# Shaping a minibinder for a CheW-like domain

The binder covers a surface of nonpolar side chains, exposed loop backbone and a cluster of acidic residues. This surface belongs to the target, a CheW-like domain-containing protein from Pseudomonadota.

Target sequence: MTGQELYGLLVPLLDERLLVPRACVAEVSSMQVLQEMPGAPPWYLGICPWNGRSIPVVSFEGACGQRIPSIGARTRIVVFTCLGQKLPAGHFGIVTQGFPQLVRVSPTVIRSDDSRVFGERVPVLCQVRMVNEVPLVPDLDRLEEMIADETTVTA

Starting minibinder, 65 residues: MKYFLEAYFQILLEYGYANARLLEDTEDYVRVRAVFKLSADDKRSHVHDFQYDKKTKELKVIKIH

The predicted pose of the binder on its target:
Amino acid sequence: MTGQELYGLLVPLLDERLLVPRACVAEVSSMQVLQEMPGAPPWYLGICPWNGRSIPVVSFEGACGQRIPSIGARTRIVVFTCLGQKLPAGHFGIVTQGFPQLVRVSPTVIRSDDSRVFGERVPVLCQVRMVNEVPLVPDLDRLEEMIADETTVTA
Amino acid sequence: MKYFLEAYFQILLEYGYANARLLEDTEDYVRVRAVFKLSADDKRSHVHDFQYDKKTKELKVIKIH
């Protein structure tokens, strides 16, 4: 158990990187035109077809109350598998600025970075220090809850 | 936050994909609630509470939901 290597993904956003477990990413897809959801907040960008279903696609930066980046040539949709069973499709997408990078994660080389404080209502667990990176560890369960609150109550 | 991250990393080593939240942080331990899958193909998610001893660095299950 101890001594096994842990692998994660660094998911590129505009000015941040997210550090997530490798298993949580189902696919990296091309950016596509999203079907907008009337009345949804700006960070809920819309829905798109994926694997025979419709999945919500969001801006992580927007969900944190920050400016939503423009779509560009590097823009991708990274599809995440839900753990919390709150979304019918079981997946959601985050708009990213490039492909995730595989990184080795070791408890001895990753330390908490307390220089930033995040509100309880934003989907961030913490920030960590790696050798050349200070990525965010997202609260993916919180993000799923936020998406579910916007998706399901139209009936 | 240091000990929460240590506990979270051990959970991830065991389960591969989990999310965790800090429940309690005391002088002697942290308690963490984790949501995880038992395998990549399992559509069910499981929820356990774990206790991580700050001195011995041991993680144990204290509640299964």

All structures here are computed, so every effect on binding is a prediction rather than a measurement. Each design is made from, and compared with, the reference: the best design so far, initially the starting minibinder.

## Design 1

What does K2R+K43R do?

Prediction: Binding is about as likely as before, by the model. Binder position 2 still grazes target S112, and position 43 hydrogen-bonds to target Q85 through its backbone, which arginine supplies just as lysine does. The reference stays.

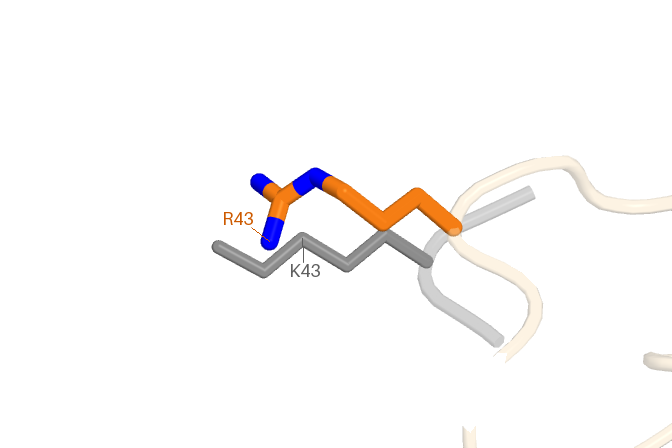
K43R is shown with the old side chain gray and the new one orange; target residues, blue in close-ups, are too distant to appear. These views use one predicted model apiece and draw its polar contacts as dashes; some don't hold up in repeat predictions, and the text doesn't count them.

## Design 2

How does L12V+A20E fare?

Prediction: This design is less likely to bind, by the model, and is dropped. Binder helix residue L12 rests against target L6 and P21, while strand residue A20 skims target L125. The variant cannot be placed reliably, but shorter valine may lose nonpolar contact, or glutamate may suit its surroundings poorly.

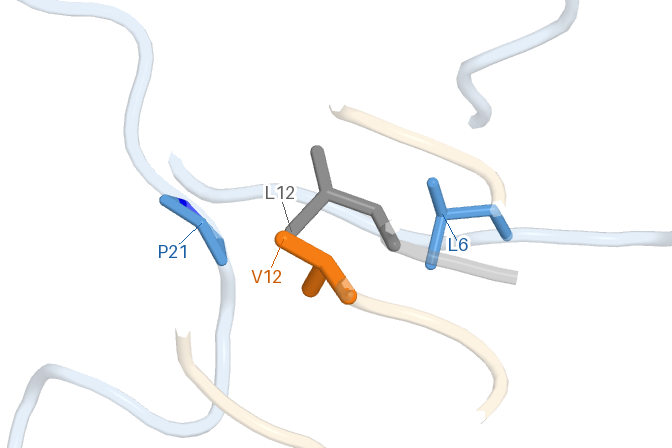
L12V is shown with target L6 and P21.

## Design 3

What follows from L5S+F9W?

Prediction: The model rates binding less likely, so neither substitution is kept. In the binder helix, L5 meets target S112 and V128, and F9 meets target L6, V105 and P107. No dependable complex emerges; small, polar serine plausibly cannot replace leucine's packing.

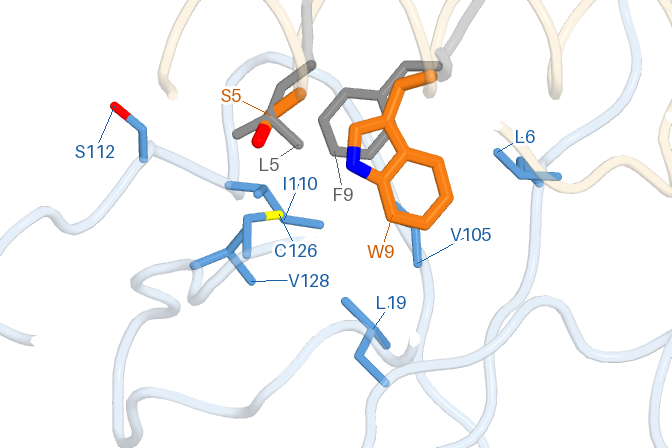
L5S+F9W appears among target residues including L6, V105, S112 and V128.

## Design 4

How does M1L+N19E compare?

Prediction: Binding becomes less likely in the model, and the reference stands. Binder M1 contacts target S112 and C126, and strand residue N19 hydrogen-bonds to target D139 and D141. Those aspartates could repel glutamate, although the variant's placement is uncertain and M1L may contribute.

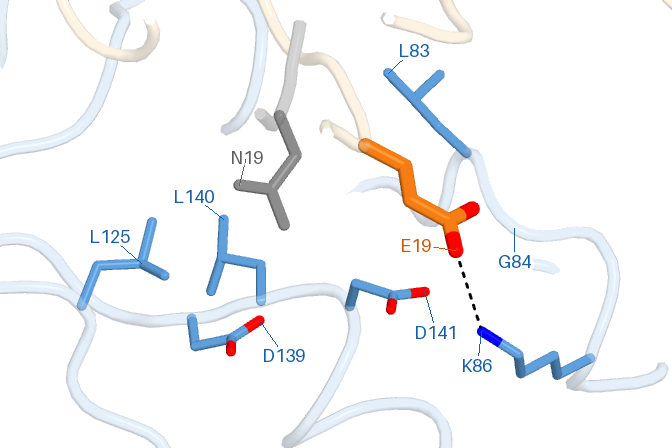
N19E is shown with target residues including D139, L140 and D141.

## Design 5

What is the effect of E14V+S45T?

Prediction: The modelled chance of binding hardly moves, and the pair is not adopted. Binder position 14 has no consistent target contact either way. At loop position 45, threonine trades serine's hydrogen bond to the target L83 backbone for one to target Q85 and lies against both residues, apparently an even exchange.

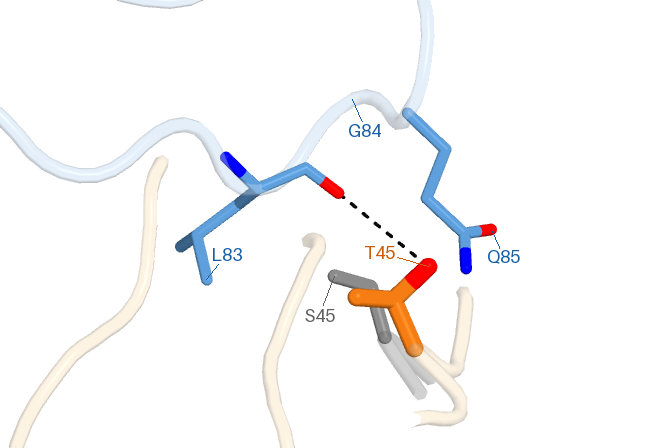
S45T appears beside target L83, G84 and Q85.

## Design 6

What happens with Y17W+S45M?

Prediction: By the model, the design is less likely to bind, and it is set aside. Binder loop residue Y17 nestles among target P21, A23, C24, T81 and L83. Both substitutions remove hydroxyls from residues that hydrogen-bond to target backbone, at T81 and L83, but without a trustworthy complex the cause stays open.

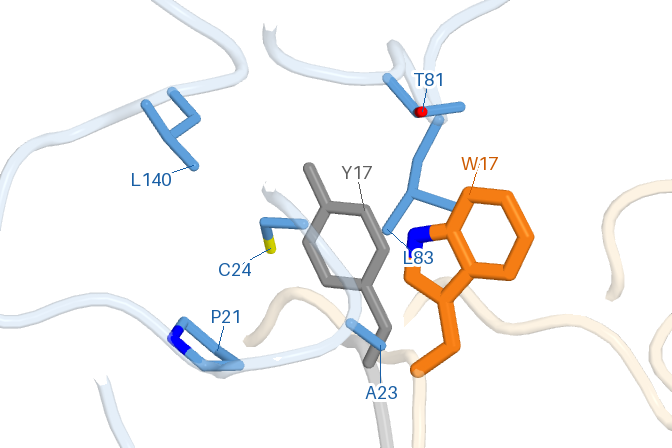
Y17W is shown with target P21, A23, C24, T81, L83 and L140.

## Design 7

Does Y17I+K43N change the outlook?

Prediction: The model finds binding about equally likely, leaving the reference in place. Binder I17 keeps contact with target A23, C24 and L83 but loses P21 and T81, including the hydrogen bond. Binder N43 retains the backbone bond to target Q85. Tyrosine therefore seems dispensable.

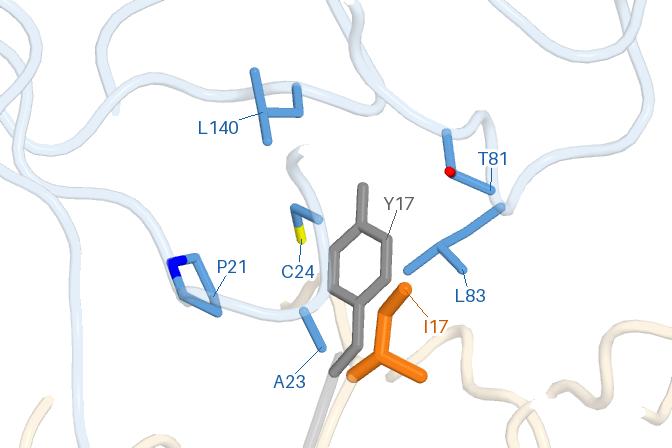
Y17I appears with target residues including A23, C24, T81 and L83.

## Design 8

Where does L13K+A18S lead?

Prediction: Modelled binding is less likely, and the pair is discarded. Binder helix residue L13 touches target Q4 and L6, while strand residue A18 brushes target P21 and L83. Both substitutions add polarity near nonpolar surface, but no reliable structure shows whether that matters.

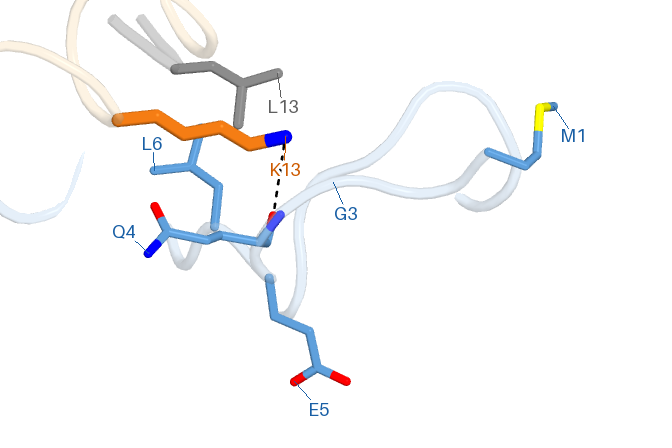
L13K is shown with target M1, G3, Q4, E5 and L6.

## Design 9

What does L5D+R44K bring?

Prediction: The variant is less likely to bind, by the model, and is not kept. Binder R44 only grazes target Q85, and lysine preserves its charge. Suspicion therefore falls on aspartate, which puts a charge where binder L5 meets target S112 and V128, though the variant's own contacts are unresolved.

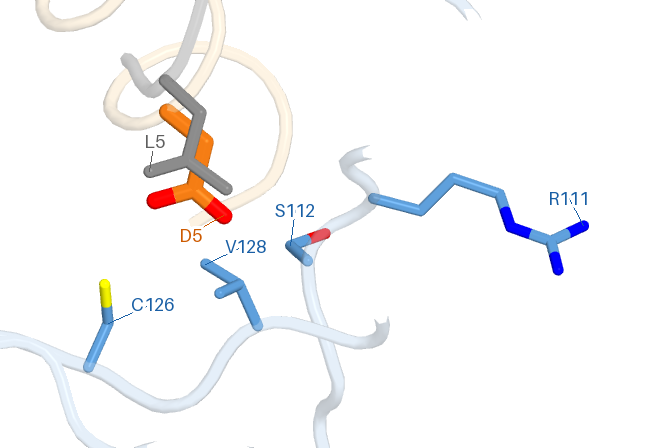
L5D appears with target R111, S112, C126 and V128.

## Design 10

How does Y17R+R21E turn out?

Prediction: The model judges binding less likely, so the reference holds. Binder strand residue R21 forms salt bridges with target D139 and E145, and glutamate would probably turn attraction into repulsion. Binder Y17's ring, lying against target P21 and L83, also goes, and no dependable arrangement is found.

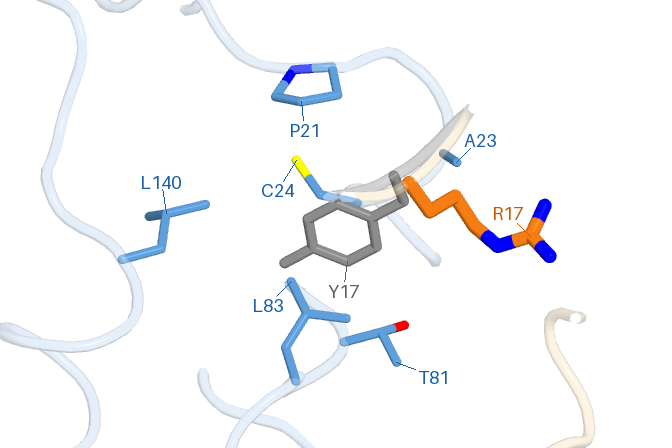
Y17R is overlaid on the earlier design's pose, with target residues including A23, C24 and T81.

## Design 11

What comes of K2Q+G16P?

Prediction: This design is more likely to bind, by the model, and becomes the reference. Where binder K2 skims target S112, Q2 hydrogen-bonds to the backbone of target I110 and S112 and leans on R111. Binder P16, like glycine, only brushes target P21 and A23, but may stiffen its loop.

Binder F4 and L5 gain contacts with target L125 and C126, respectively, while binder Y17 loses target P21, C24 and the T81 hydrogen bond. Either substitution could supply the gain.

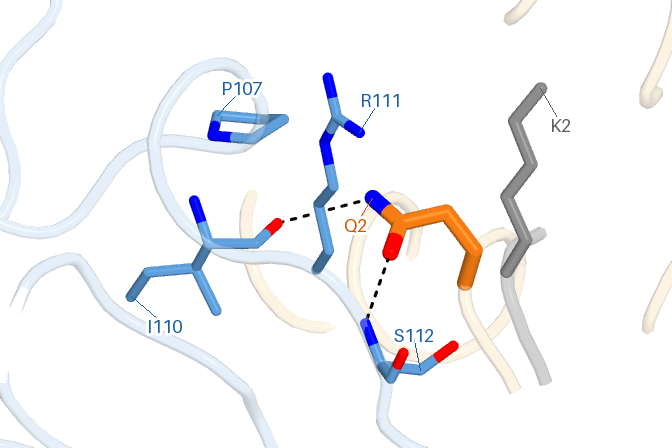
K2Q is shown with target P107, I110, R111 and S112.

## Design 12

How does F9W+L13K measure up?

Prediction: Binding stays about as likely in the model, and neither substitution is retained. Binder W9 adds target V105 and I110 to phenylalanine's contacts with L6, S106 and P107. However, binder K13 scarcely reaches target Q4 and L6, and binder R21 loses its salt bridge to target E145. Gains and losses may cancel.

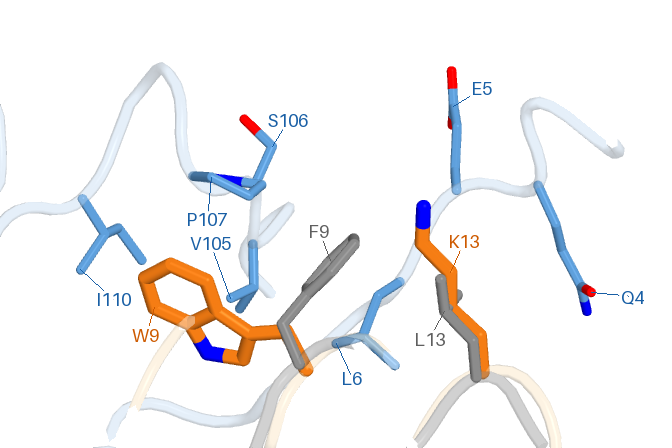
F9W+L13K appears with target residues including Q4, L6, V105 and I110.

## Design 13

What results from Q2I+F50Y?

Prediction: The model makes this design less likely to bind, and it is dropped. Binder I2 touches target R111 and S112 but lacks glutamine's hydrogen bonds. Binder L5 also loses target S112, and binder F9 loses target S106 and P107. Since binder position 50 has no consistent target contact, losing glutamine is the likelier cause.

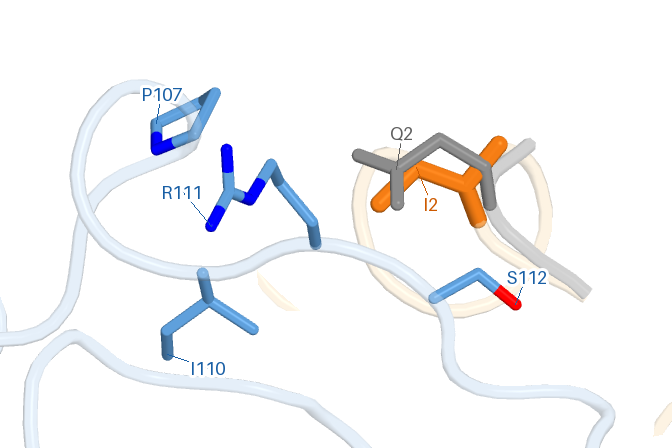
Q2I is shown with target P107, I110, R111 and S112.

## Design 14

What is the outcome of K37Y+S45Q?

Prediction: Binding is less likely, by the model, so the reference stays. Binder loop residues K37 and S45 engage target L83 through packing and a bond to its backbone, respectively, and S45 also touches target Q85. Larger side chains might crowd this loop, but the variant cannot be positioned with confidence.

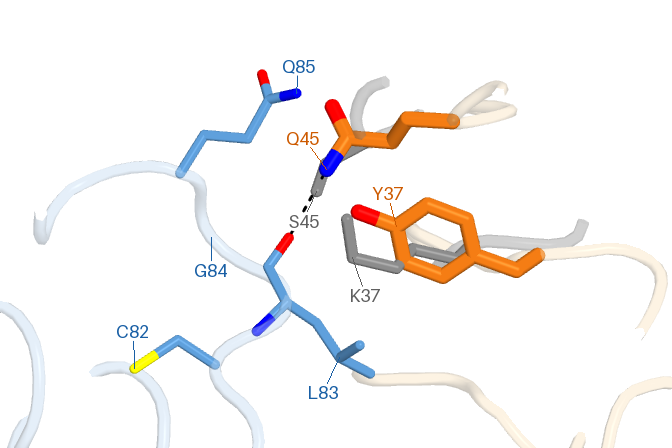
K37Y+S45Q appears beside target C82, L83, G84 and Q85.

## Design 15

How does N19D+S45Q perform?

Prediction: In the model it is less likely to bind, and it is not adopted. Binder Q45 preserves serine's contacts. Binder D19 still touches target L83 but brings negative charge near target D141. Binder R21 loses its salt bridges to target D141 and E145, and binder F4 loses target L125. Repulsion is a reasonable inference, consistent with N19E.

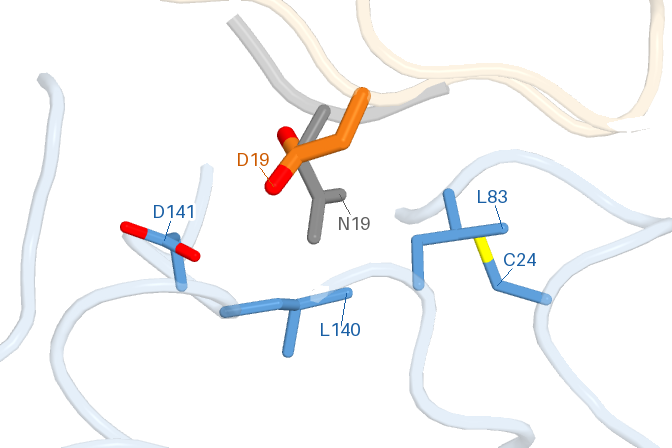
N19D is shown with target C24, L83, L140 and D141.

## Design 16

What does F9L+K43F do?

Prediction: Binding is more likely, by the model, and both substitutions enter the reference. Binder L9 exchanges target L6 for I110 while keeping S106 and P107, and binder F43 keeps the backbone bond to target Q85.

Binder L5 gains target I110 and R111 but loses C126, and binder Y17 regains target C24. Binder F4 and N19 lose target L125 and L83, respectively. The helix may settle better against the target loop, though neither substitution is tested alone.

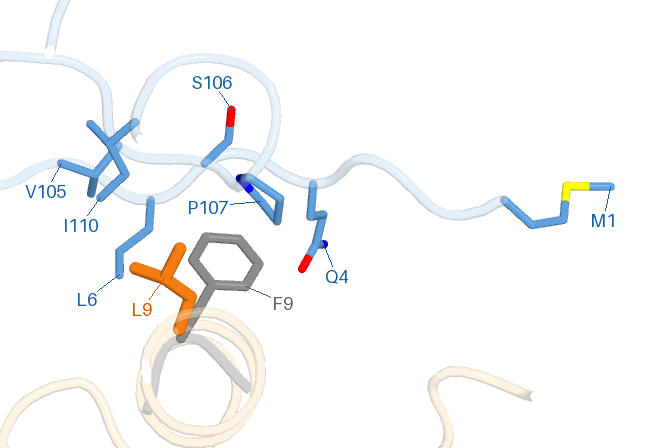
F9L appears with target residues including L6, S106, P107 and I110.

## Design 17

What follows from L5M+R44P?

Prediction: The model sees little change in the likelihood of binding, so the reference remains. Binder M5 keeps target V128 but swaps I110, R111 and S112 for C126 and V137, suggesting another nonpolar fit. Binder position 44 still only grazes target Q85. Binder K37 gains a hydrogen bond to the target C82 backbone, while binder F43 loses its bond to target Q85.

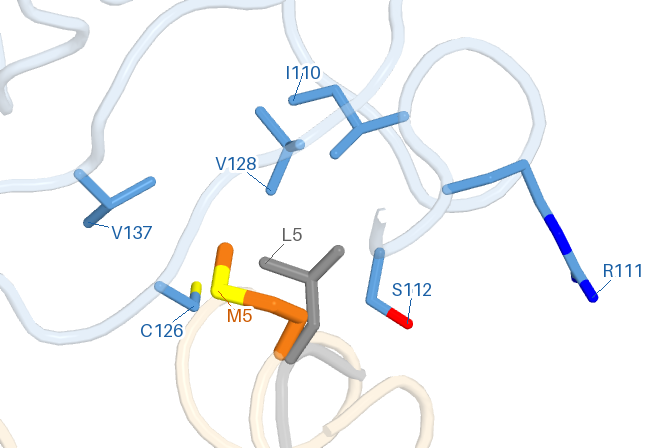
L5M is shown with target I110, R111, S112, C126, V128 and V137.

## Design 18

How does Y17R+S45T fare?

Prediction: This design is far more likely to bind, by the model, and becomes the reference. Binder R17 keeps only target A23, giving up tyrosine's contacts with C24, T81 and L83. Binder T45 retains the bond to the target L83 backbone, adds packing against target G84 and Q85, and bonds to Q85 through its own backbone. Binder K37 gains hydrogen bonds to the target C82 and G84 backbone, and binder F4 regains target L125.

A closer grip on this target loop may explain the gain, but neither substitution earns sole credit, as each appears earlier without benefit in another pairing.

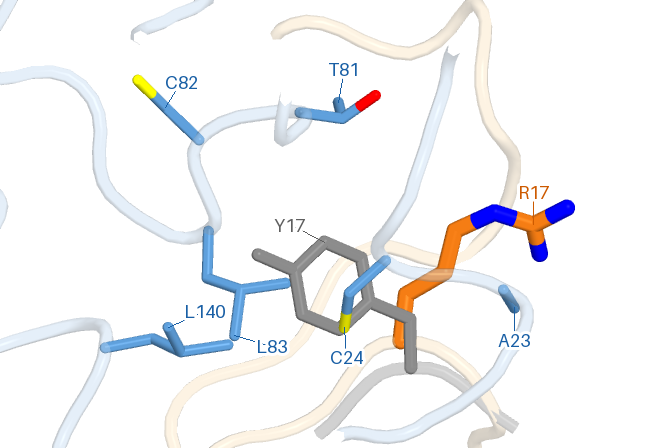
Y17R appears with target A23, C24, T81, C82, L83 and L140.

## What this target wants from a binder

Design 18 is the best overall, carrying K2Q+F9L+G16P+Y17R+K43F+S45T. By the model, it is far more likely to bind than the starting minibinder.

Final sequence: MQYFLEAYLQILLEYPRANARLLEDTEDYVRVRAVFKLSADDFRTHVHDFQYDKKTKELKVIKIH

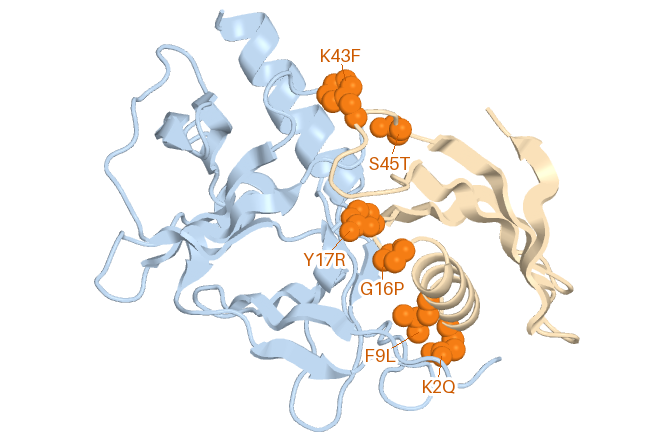
The final complex shows the target in pale blue and the binder in pale orange, with side chains that differ from the start as orange spheres.

The predictions favor a nonpolar binder helix face, with F4, L5, L9 and L12 covering target L125, V128, I110, P107, L6 and P21. Beside it, they favor glutamine at binder position 2, hydrogen-bonding to target S112. Opposite target D139 and D141, they favor neutral, polar N19 and positive R21. Along the target loop from C82 to Q85, they favor binder K37 and T45, which both pack and bond to exposed backbone. Binder positions 17 and 43 accept varied side chains, depending on context.

The predictions argue against acidic residues at binder positions 19 and 21, small polar residues at 5, and loss of side-chain hydrogen bonding at 2. Because all substitutions come in pairs, each of these preferences is an inference.